Client: The target is KhpA, an RNA-binding protein from Chloroflexota. Its sequence is: MAETSDRNEEDTRDFSDEDGSPVDAMREMIEYIARALASNPDNVSVTDEGDGDHIFLRLSVDDEDKGKVIGRNGRVAQSMRSLLRVAAVKTDTRVSLEID

The starting binder is a nanobody, numbered sequentially along its chain: DVQLVESGGGSVQAGGSLRLSCAASGKNFNLLALGWFRQAPGKEREGVAAGSSRSPRTYYADSVKGRFTVSLDNAENTVYLQMNSLKPEDTALYYCAASDMYLSFFIRPELYDYWGQGTQVTVSS

Structure prediction before any mutation:
Amino acid sequence: MAETSDRNEEDTRDFSDEDGSPVDAMREMIEYIARALASNPDNVSVTDEGDGDHIFLRLSVDDEDKGKVIGRNGRVAQSMRSLLRVAAVKTDTRVSLEID
Amino acid sequence: DVQLVESGGGSVQAGGSLRLSCAASGKNFNLLALGWFRQAPGKEREGVAAGSSRSPRTYYADSVKGRFTVSLDNAENTVYLQMNSLKPEDTALYYCAASDMYLSFFIRPELYDYWGQGTQVTVSS
């Protein structure tokens, strides 16, 4: 079936692998924001790990983009934390954010 | 709520050493970052050193690099600051702080939600 082609399978895999997990939603949100701000969006990465109901996200960006994801006086980083805190309440989880 | 209790402050002569400790306790808030700030009279509170329970990367202010060492005991939720080669410029009220966010290259008081009462460090010439 042509519906299982590699391009469609990756779309279907993303669709079929879409488990709606809170971790994936939070990770993708941070990745989207950071890529939008970075001069080198291809070097943005977000990883996740869990410890019970606590989600730890680690955002990594190029050195030249660190100021962009932090913002003046940390305002961008604080906004990302605020969004994560709201998402965590909605999904009854806890979240922490590290930026490297 | 998280409670932070500092200890280890005091007076020393220039060139001396002190070790600060800060124990975090309280409800089931898992802390990611524990760190040290300081405030001298008439100055703004500035970051000194910090670490993460999830990363070996540490932050140090340029003025203390090579002299101060931060370490965390994750099992005890305790952060230490070993201060060597102390200078009169290090005289300040030292605060422990904690957060659910950690930046290993950037530290500001606004990023930290929980604070201790402070412990005085005085370095005489």

Where does it sit?

Consultant: The binder's CDR3 runs along the target strand holding Leu97 and Ile99 and reaches the helices bearing Ile70, Arg81 and Arg85. CDR1 and CDR2 cover the sheet around the target's Phe56 and Glu98. All structures and binding effects here are computed, not measured.

Client: Does the first round, D100E/F106Y, sacrifice binding strength?

Consultant: Yes, predicted strength drops sharply. In CDR3, the binder's Asp100 forms salt bridges with the target's Arg81 and Arg85 and a backbone hydrogen bond with its Leu97. Glutamate keeps the charge but loses all of these, suggesting that length matters. The binder's Tyr106 keeps only the target's Ile70, dropping Asn73 and Gly74.

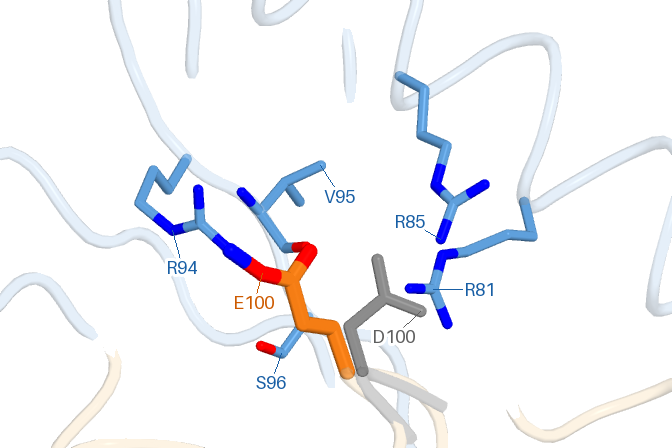
D100E near the target's Arg81 and Arg85, with the old side chain gray, the new one orange and target residues blue. Here and below, any dashes link polar atoms that lie close in one sampled model; the text counts only contacts that most of the models share.

Client: I'm worried D100S/Y102N might wreck binding. Should I be?

Consultant: Yes, binding is predicted to worsen greatly, and no reliable pose emerges. Serine cannot replace the binder's Asp100 salt bridges. Its Tyr102 pairs backbones with the target's Leu97 and Ile99 and rests against Glu98, where asparagine would offer less surface. Either loss could be responsible.

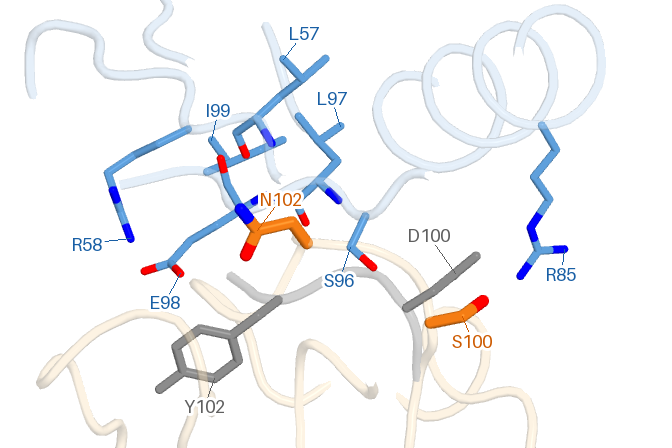
D100S/Y102N overlaid on the baseline pose, near the target's Arg85, Leu97 and Glu98.

Client: Determine whether binding rises after Y102K/S104L.

Consultant: No, the prediction falls steeply, with the binder's placement uncertain. Lysine might seem a match for the target's Glu98, but it removes the ring lying there. Leucine adds bulk where the binder's Ser104 grazes the target's Ile99 and Asp100, and may crowd them.

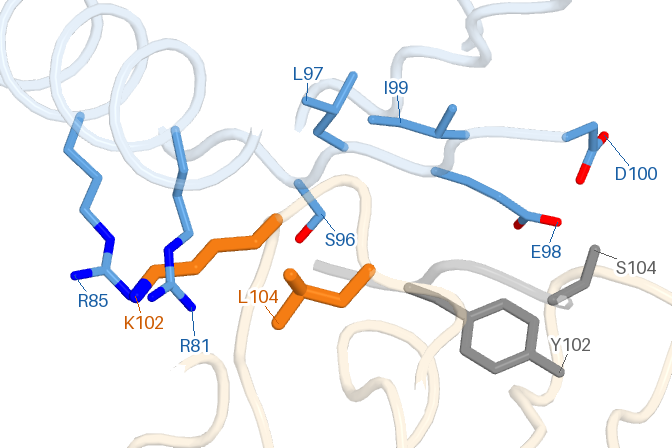
Y102K/S104L overlaid on the baseline pose, beside the target's Glu98, Ile99 and Asp100.

Client: Does Y102F/D113W cost strength?

Consultant: Yes, heavily in the prediction, which finds no dependable pose. Phenylalanine removes only a hydroxyl, whereas tryptophan removes the charge that lets the binder's Asp113 bridge to the target's Arg81 and Arg85. I suspect the latter.

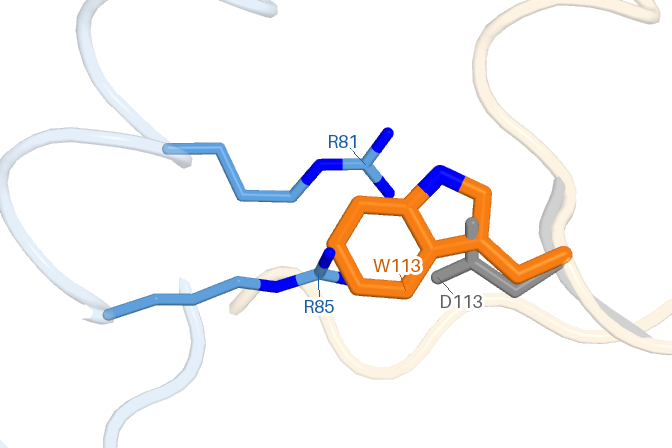
D113W overlaid on the baseline pose, by the target's Arg81 and Arg85.

Client: Should I worry about S52H/L103T?

Consultant: Yes, expected binding is far worse, and the arrangement is unresolved. The binder's Ser52, in CDR2, hydrogen-bonds to the target's Glu98, and histidine may be too large there. Threonine would give the target's Ile70 and Ile99 less hydrophobic cover than the binder's Leu103 does.

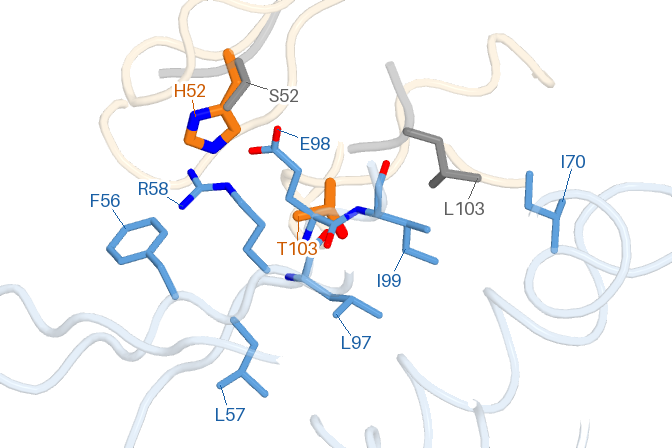
S52H/L103T overlaid on the baseline pose, near the target's Ile70, Glu98 and Ile99.

Client: Determine whether binding rises with S55D/D113E.

Consultant: No, it is predicted to plunge, again without a trustworthy pose. The binder's Ser55 hydrogen-bonds to the target's Glu98, which would probably repel aspartate. Lengthening the binder's Asp113 could also upset its two salt bridges.

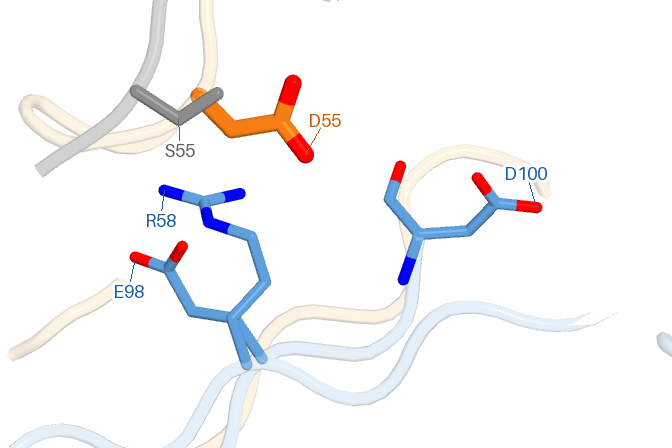
S55D beside the target's Arg58, Glu98 and Asp100.

Client: Does Y102F/R108L sacrifice strength?

Consultant: No, predicted strength improves, and this becomes the baseline. The binder's Phe102 keeps the tyrosine's contacts, so the hydroxyl looks dispensable and D113W is the likelier culprit earlier. The binder's Arg108 only skims the target's Asn73, while leucine skims Ile70 and Gly74. Shedding positive charge near an arginine-bearing helix may help. The binder's Ser104 also gains a backbone hydrogen bond with the target's Ile99, while CDR1 trades some Leu32 contacts for Leu31 ones.

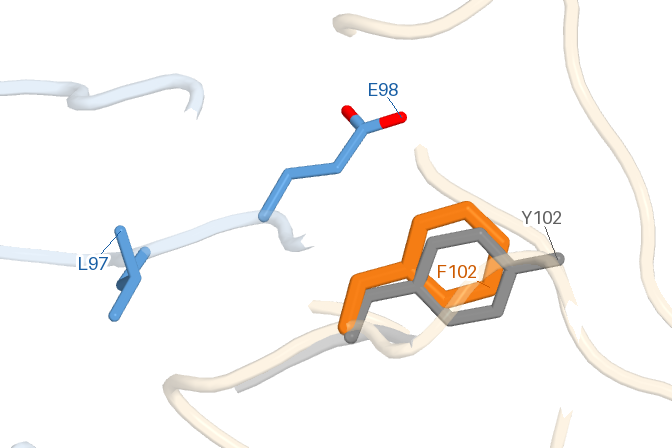
Y102F alongside the target's Leu97 and Glu98.

Client: I'm worried A33G/M101I might hurt. Will it?

Consultant: No, it should enhance binding, so both mutations carry forward. The binder's position 33 makes no lasting target contact either way. Its Ile101 keeps methionine's packing on the target's Arg81 and Leu97 but loses Ala77. In CDR1, Leu31 lets go and Leu32 regains the target's Phe56, Ser96 and Leu97. Isoleucine may steady the loop, though neither mutation is tested alone.

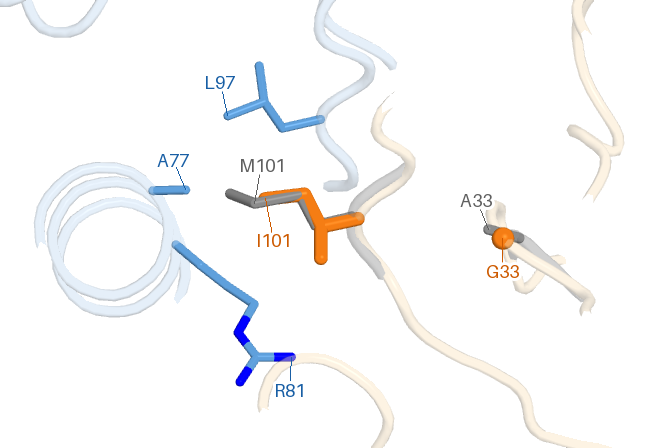
A33G/M101I, with the target's Ala77, Arg81 and Leu97.

Client: Determine whether binding rises after S52D/I101F.

Consultant: No, computed binding falls a long way, with no convincing pose. Aspartate would put a negative charge where the binder's Ser52 bonds to the target's Glu98. Phenylalanine may also overfill the space between the target's Arg81 and Leu97.

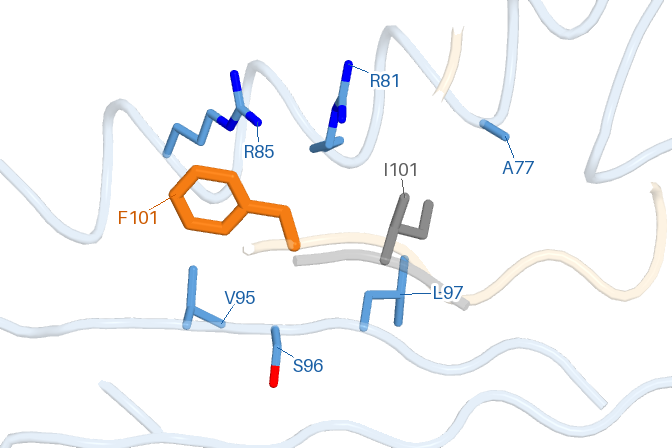
I101F overlaid on the baseline pose, among the target's Ala77, Arg81 and Leu97.

Client: Does S52Y/S99D give up strength?

Consultant: Yes, a great deal is predicted to go, and the docking is uncertain. Tyrosine is much bulkier than the serine facing the target's Glu98. Aspartate might look suited to the target's Arg81, which the binder's Ser99 brushes, but it would sit beside the binder's own acidic Asp100.

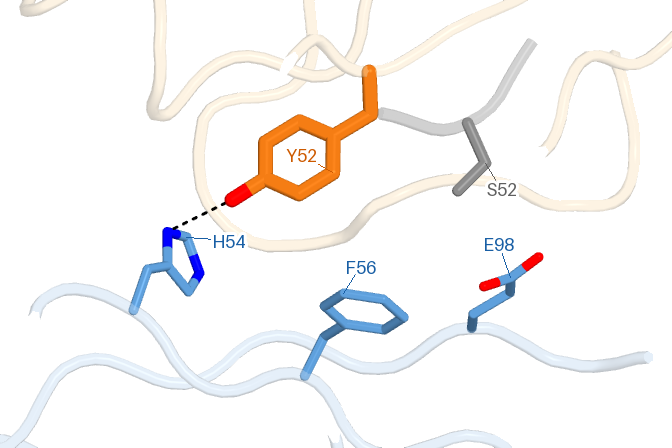
S52Y near the target's His54, Phe56 and Glu98.

Client: Could S55V/I101L wreck binding?

Consultant: Yes, it is predicted to worsen severely. The binder's Leu101 touches more of the target, adding Ala77 and Ile99. But valine cannot make Ser55's hydrogen bond to the target's Glu98, and the binder's Ser52 loses its bond too. Burying a carboxylate without partners plausibly outweighs the extra packing.

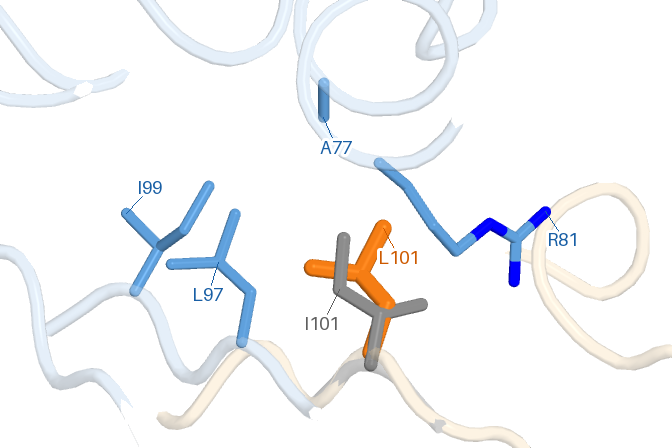
I101L among the target's Ala77, Arg81, Leu97 and Ile99.

Client: Determine whether R54I/F106Y raises binding.

Consultant: No, the prediction falls. In CDR2, the binder's Ile54 still lies against the target's Phe56 but loses arginine's salt bridge to Glu49. The binder's Tyr106 meets the target's Ile70 just as phenylalanine does, so the missing charge pair is the likelier cause.

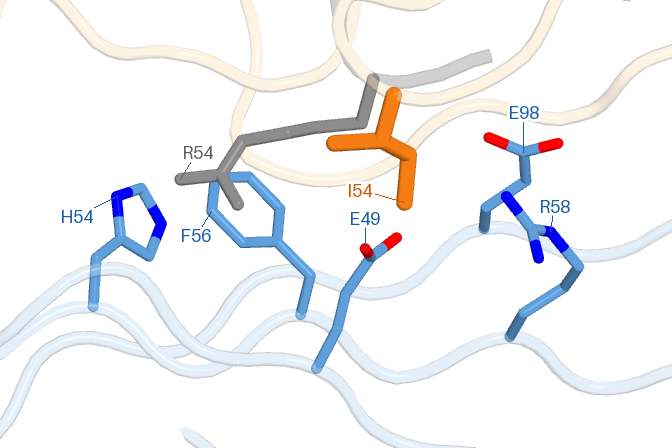
R54I near the target's Glu49 and Phe56.

Client: Does N30I/L111V sacrifice strength?

Consultant: Yes, predicted strength declines. The binder's Asn30, in CDR1, only grazes the target's His54, whereas isoleucine packs against His54 and Phe56. In CDR3, Val111 keeps leucine's contact with the target's Gln78 and its backbone bond to Arg81, and adds packing on that arginine. These contacts don't explain the decline.

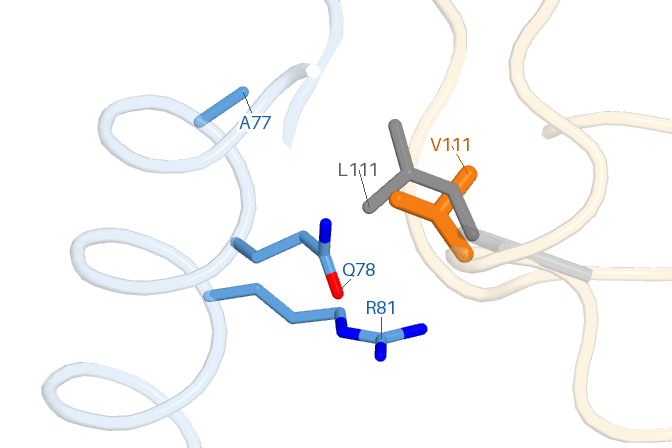
L111V beside the target's Ala77, Gln78 and Arg81.

Client: I'm uneasy about S99G/S104G. Should I be?

Consultant: Yes, modelled binding is much worse, and the binder shifts. Its Gly104 loses serine's hydrogen bonds to the target's Ile99 backbone and Asp100, while its Gly99 makes no steady contact. The binder's Asp100 also loses its salt bridge to the target's Arg81. Two glycines may leave CDR3 too flexible.

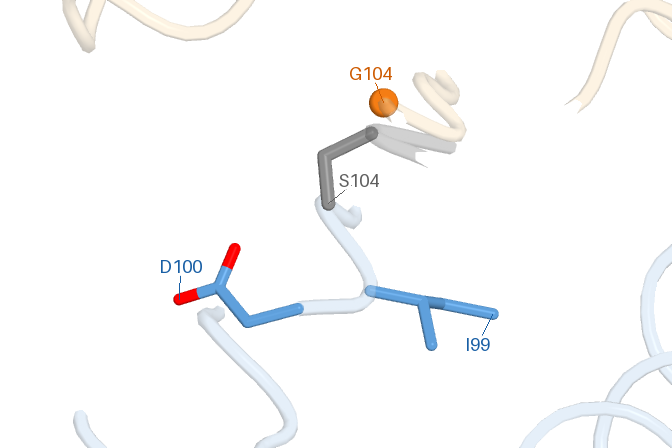
S104G next to the target's Ile99 and Asp100.

Client: Determine whether binding rises after P56G/F106E.

Consultant: Yes, it rises in the prediction, making this the baseline. The binder's position 56 has no steady contact before or after, but neighbouring Arg57 gains a salt bridge to the target's Glu98, despite nearing its Arg58. Glycine may let CDR2 adjust. The binder's Glu106 largely gives up the ring's packing on the target's Ile70, though its charge may suit the basic helices. The credit cannot be divided.

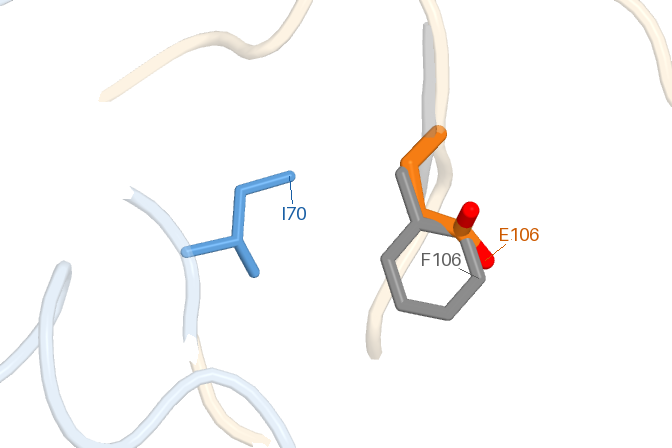
F106E near the target's Ile70.

Client: Does E110D/L111R cost strength?

Consultant: Yes, the predicted loss is large. The binder's Arg111 gains hydrogen bonds to the backbone of the target's Asn73 and Gly74, but abandons leucine's packing on Ala77 and Gln78 and brings positive charge close to Arg81. Repulsion seems plausible. The binder's position 110 makes only glancing contacts with either acid.

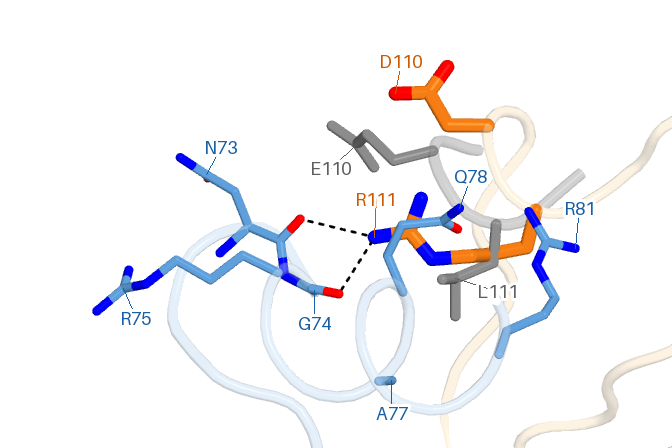
E110D/L111R by the target's Asn73, Gly74, Gln78 and Arg81.

Client: Might L32E/L103H wreck binding?

Consultant: Yes, it is expected to suffer badly. The binder's Glu32 keeps leucine's neighbours and hydrogen-bonds to the target's Ser96, but sits near the like-charged Glu98. The binder's His103 still meets the target's Ile70 and Ile99, yet its Ser104 and Phe105 lose their contacts with Ile99. Both spots probably prefer nonpolar side chains.

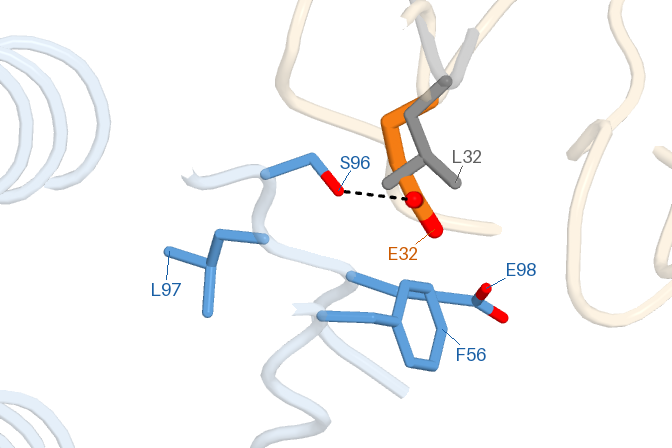
L32E among the target's Phe56, Ser96, Leu97 and Glu98.

Client: Determine whether binding rises with L32F/R57N.

Consultant: No, the prediction stays about flat, so the baseline stands. The binder's Phe32 covers the same target residues as leucine. Its Asn57 trades salt bridges with the target's Glu98 and Asp100 for a hydrogen bond to Glu98, while ending the like-charge encounter with Arg58. These effects may cancel.

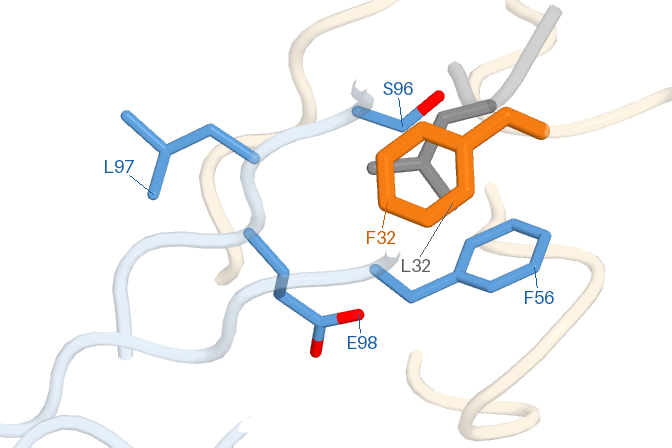
L32F against the target's Phe56, Ser96, Leu97 and Glu98.

Client: Which design is best overall?

Consultant: The one carrying A33G/P56G/M101I/Y102F/F106E/R108L, predicted to bind far better than the start, with a confidently modelled interface: DVQLVESGGGSVQAGGSLRLSCAASGKNFNLLGLGWFRQAPGKEREGVAAGSSRSGRTYYADSVKGRFTVSLDNAENTVYLQMNSLKPEDTALYYCAASDIFLSFEILPELYDYWGQGTQVTVSS

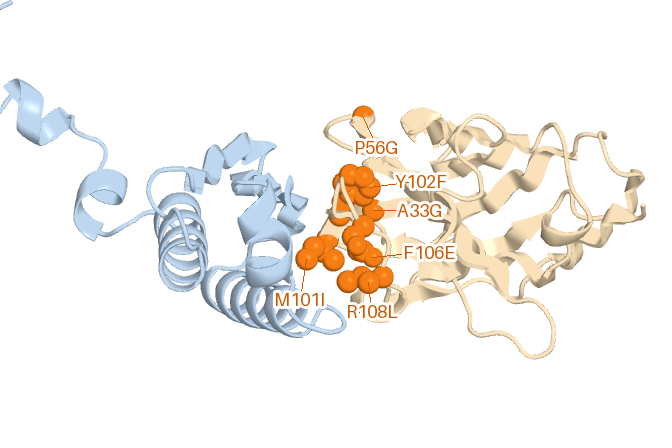
The final complex, with the target pale blue, the binder pale orange and side chains changed from the start as orange spheres.

Client: What does this target want from a binder?

Consultant: Mutations come in pairs here, so single-position preferences are inferences. The predictions favor a CDR3 whose Asp100, Phe102 and Ser104 pair backbones with the target's Leu97 and Ile99, with aspartates at binder positions 100 and 113 facing the target's Arg81 and Arg85.

They favor nonpolar packing around that core: the binder's Ile101 on the target's Leu97, Leu103 and Phe105 on its Ile70 and Ile99, Leu111 on its Ala77 and Gln78, and leucine or perhaps phenylalanine at 32 on its Phe56. In CDR2, they favor small serines at 52 and 55 for the target's Glu98, and Arg54 for its Glu49.

They disfavor acids near the target's Glu98, positive charge beside its Arg81, bulk at binder position 52, longer or neutral replacements for the two aspartates, and glycines at binder positions 99 and 104 together.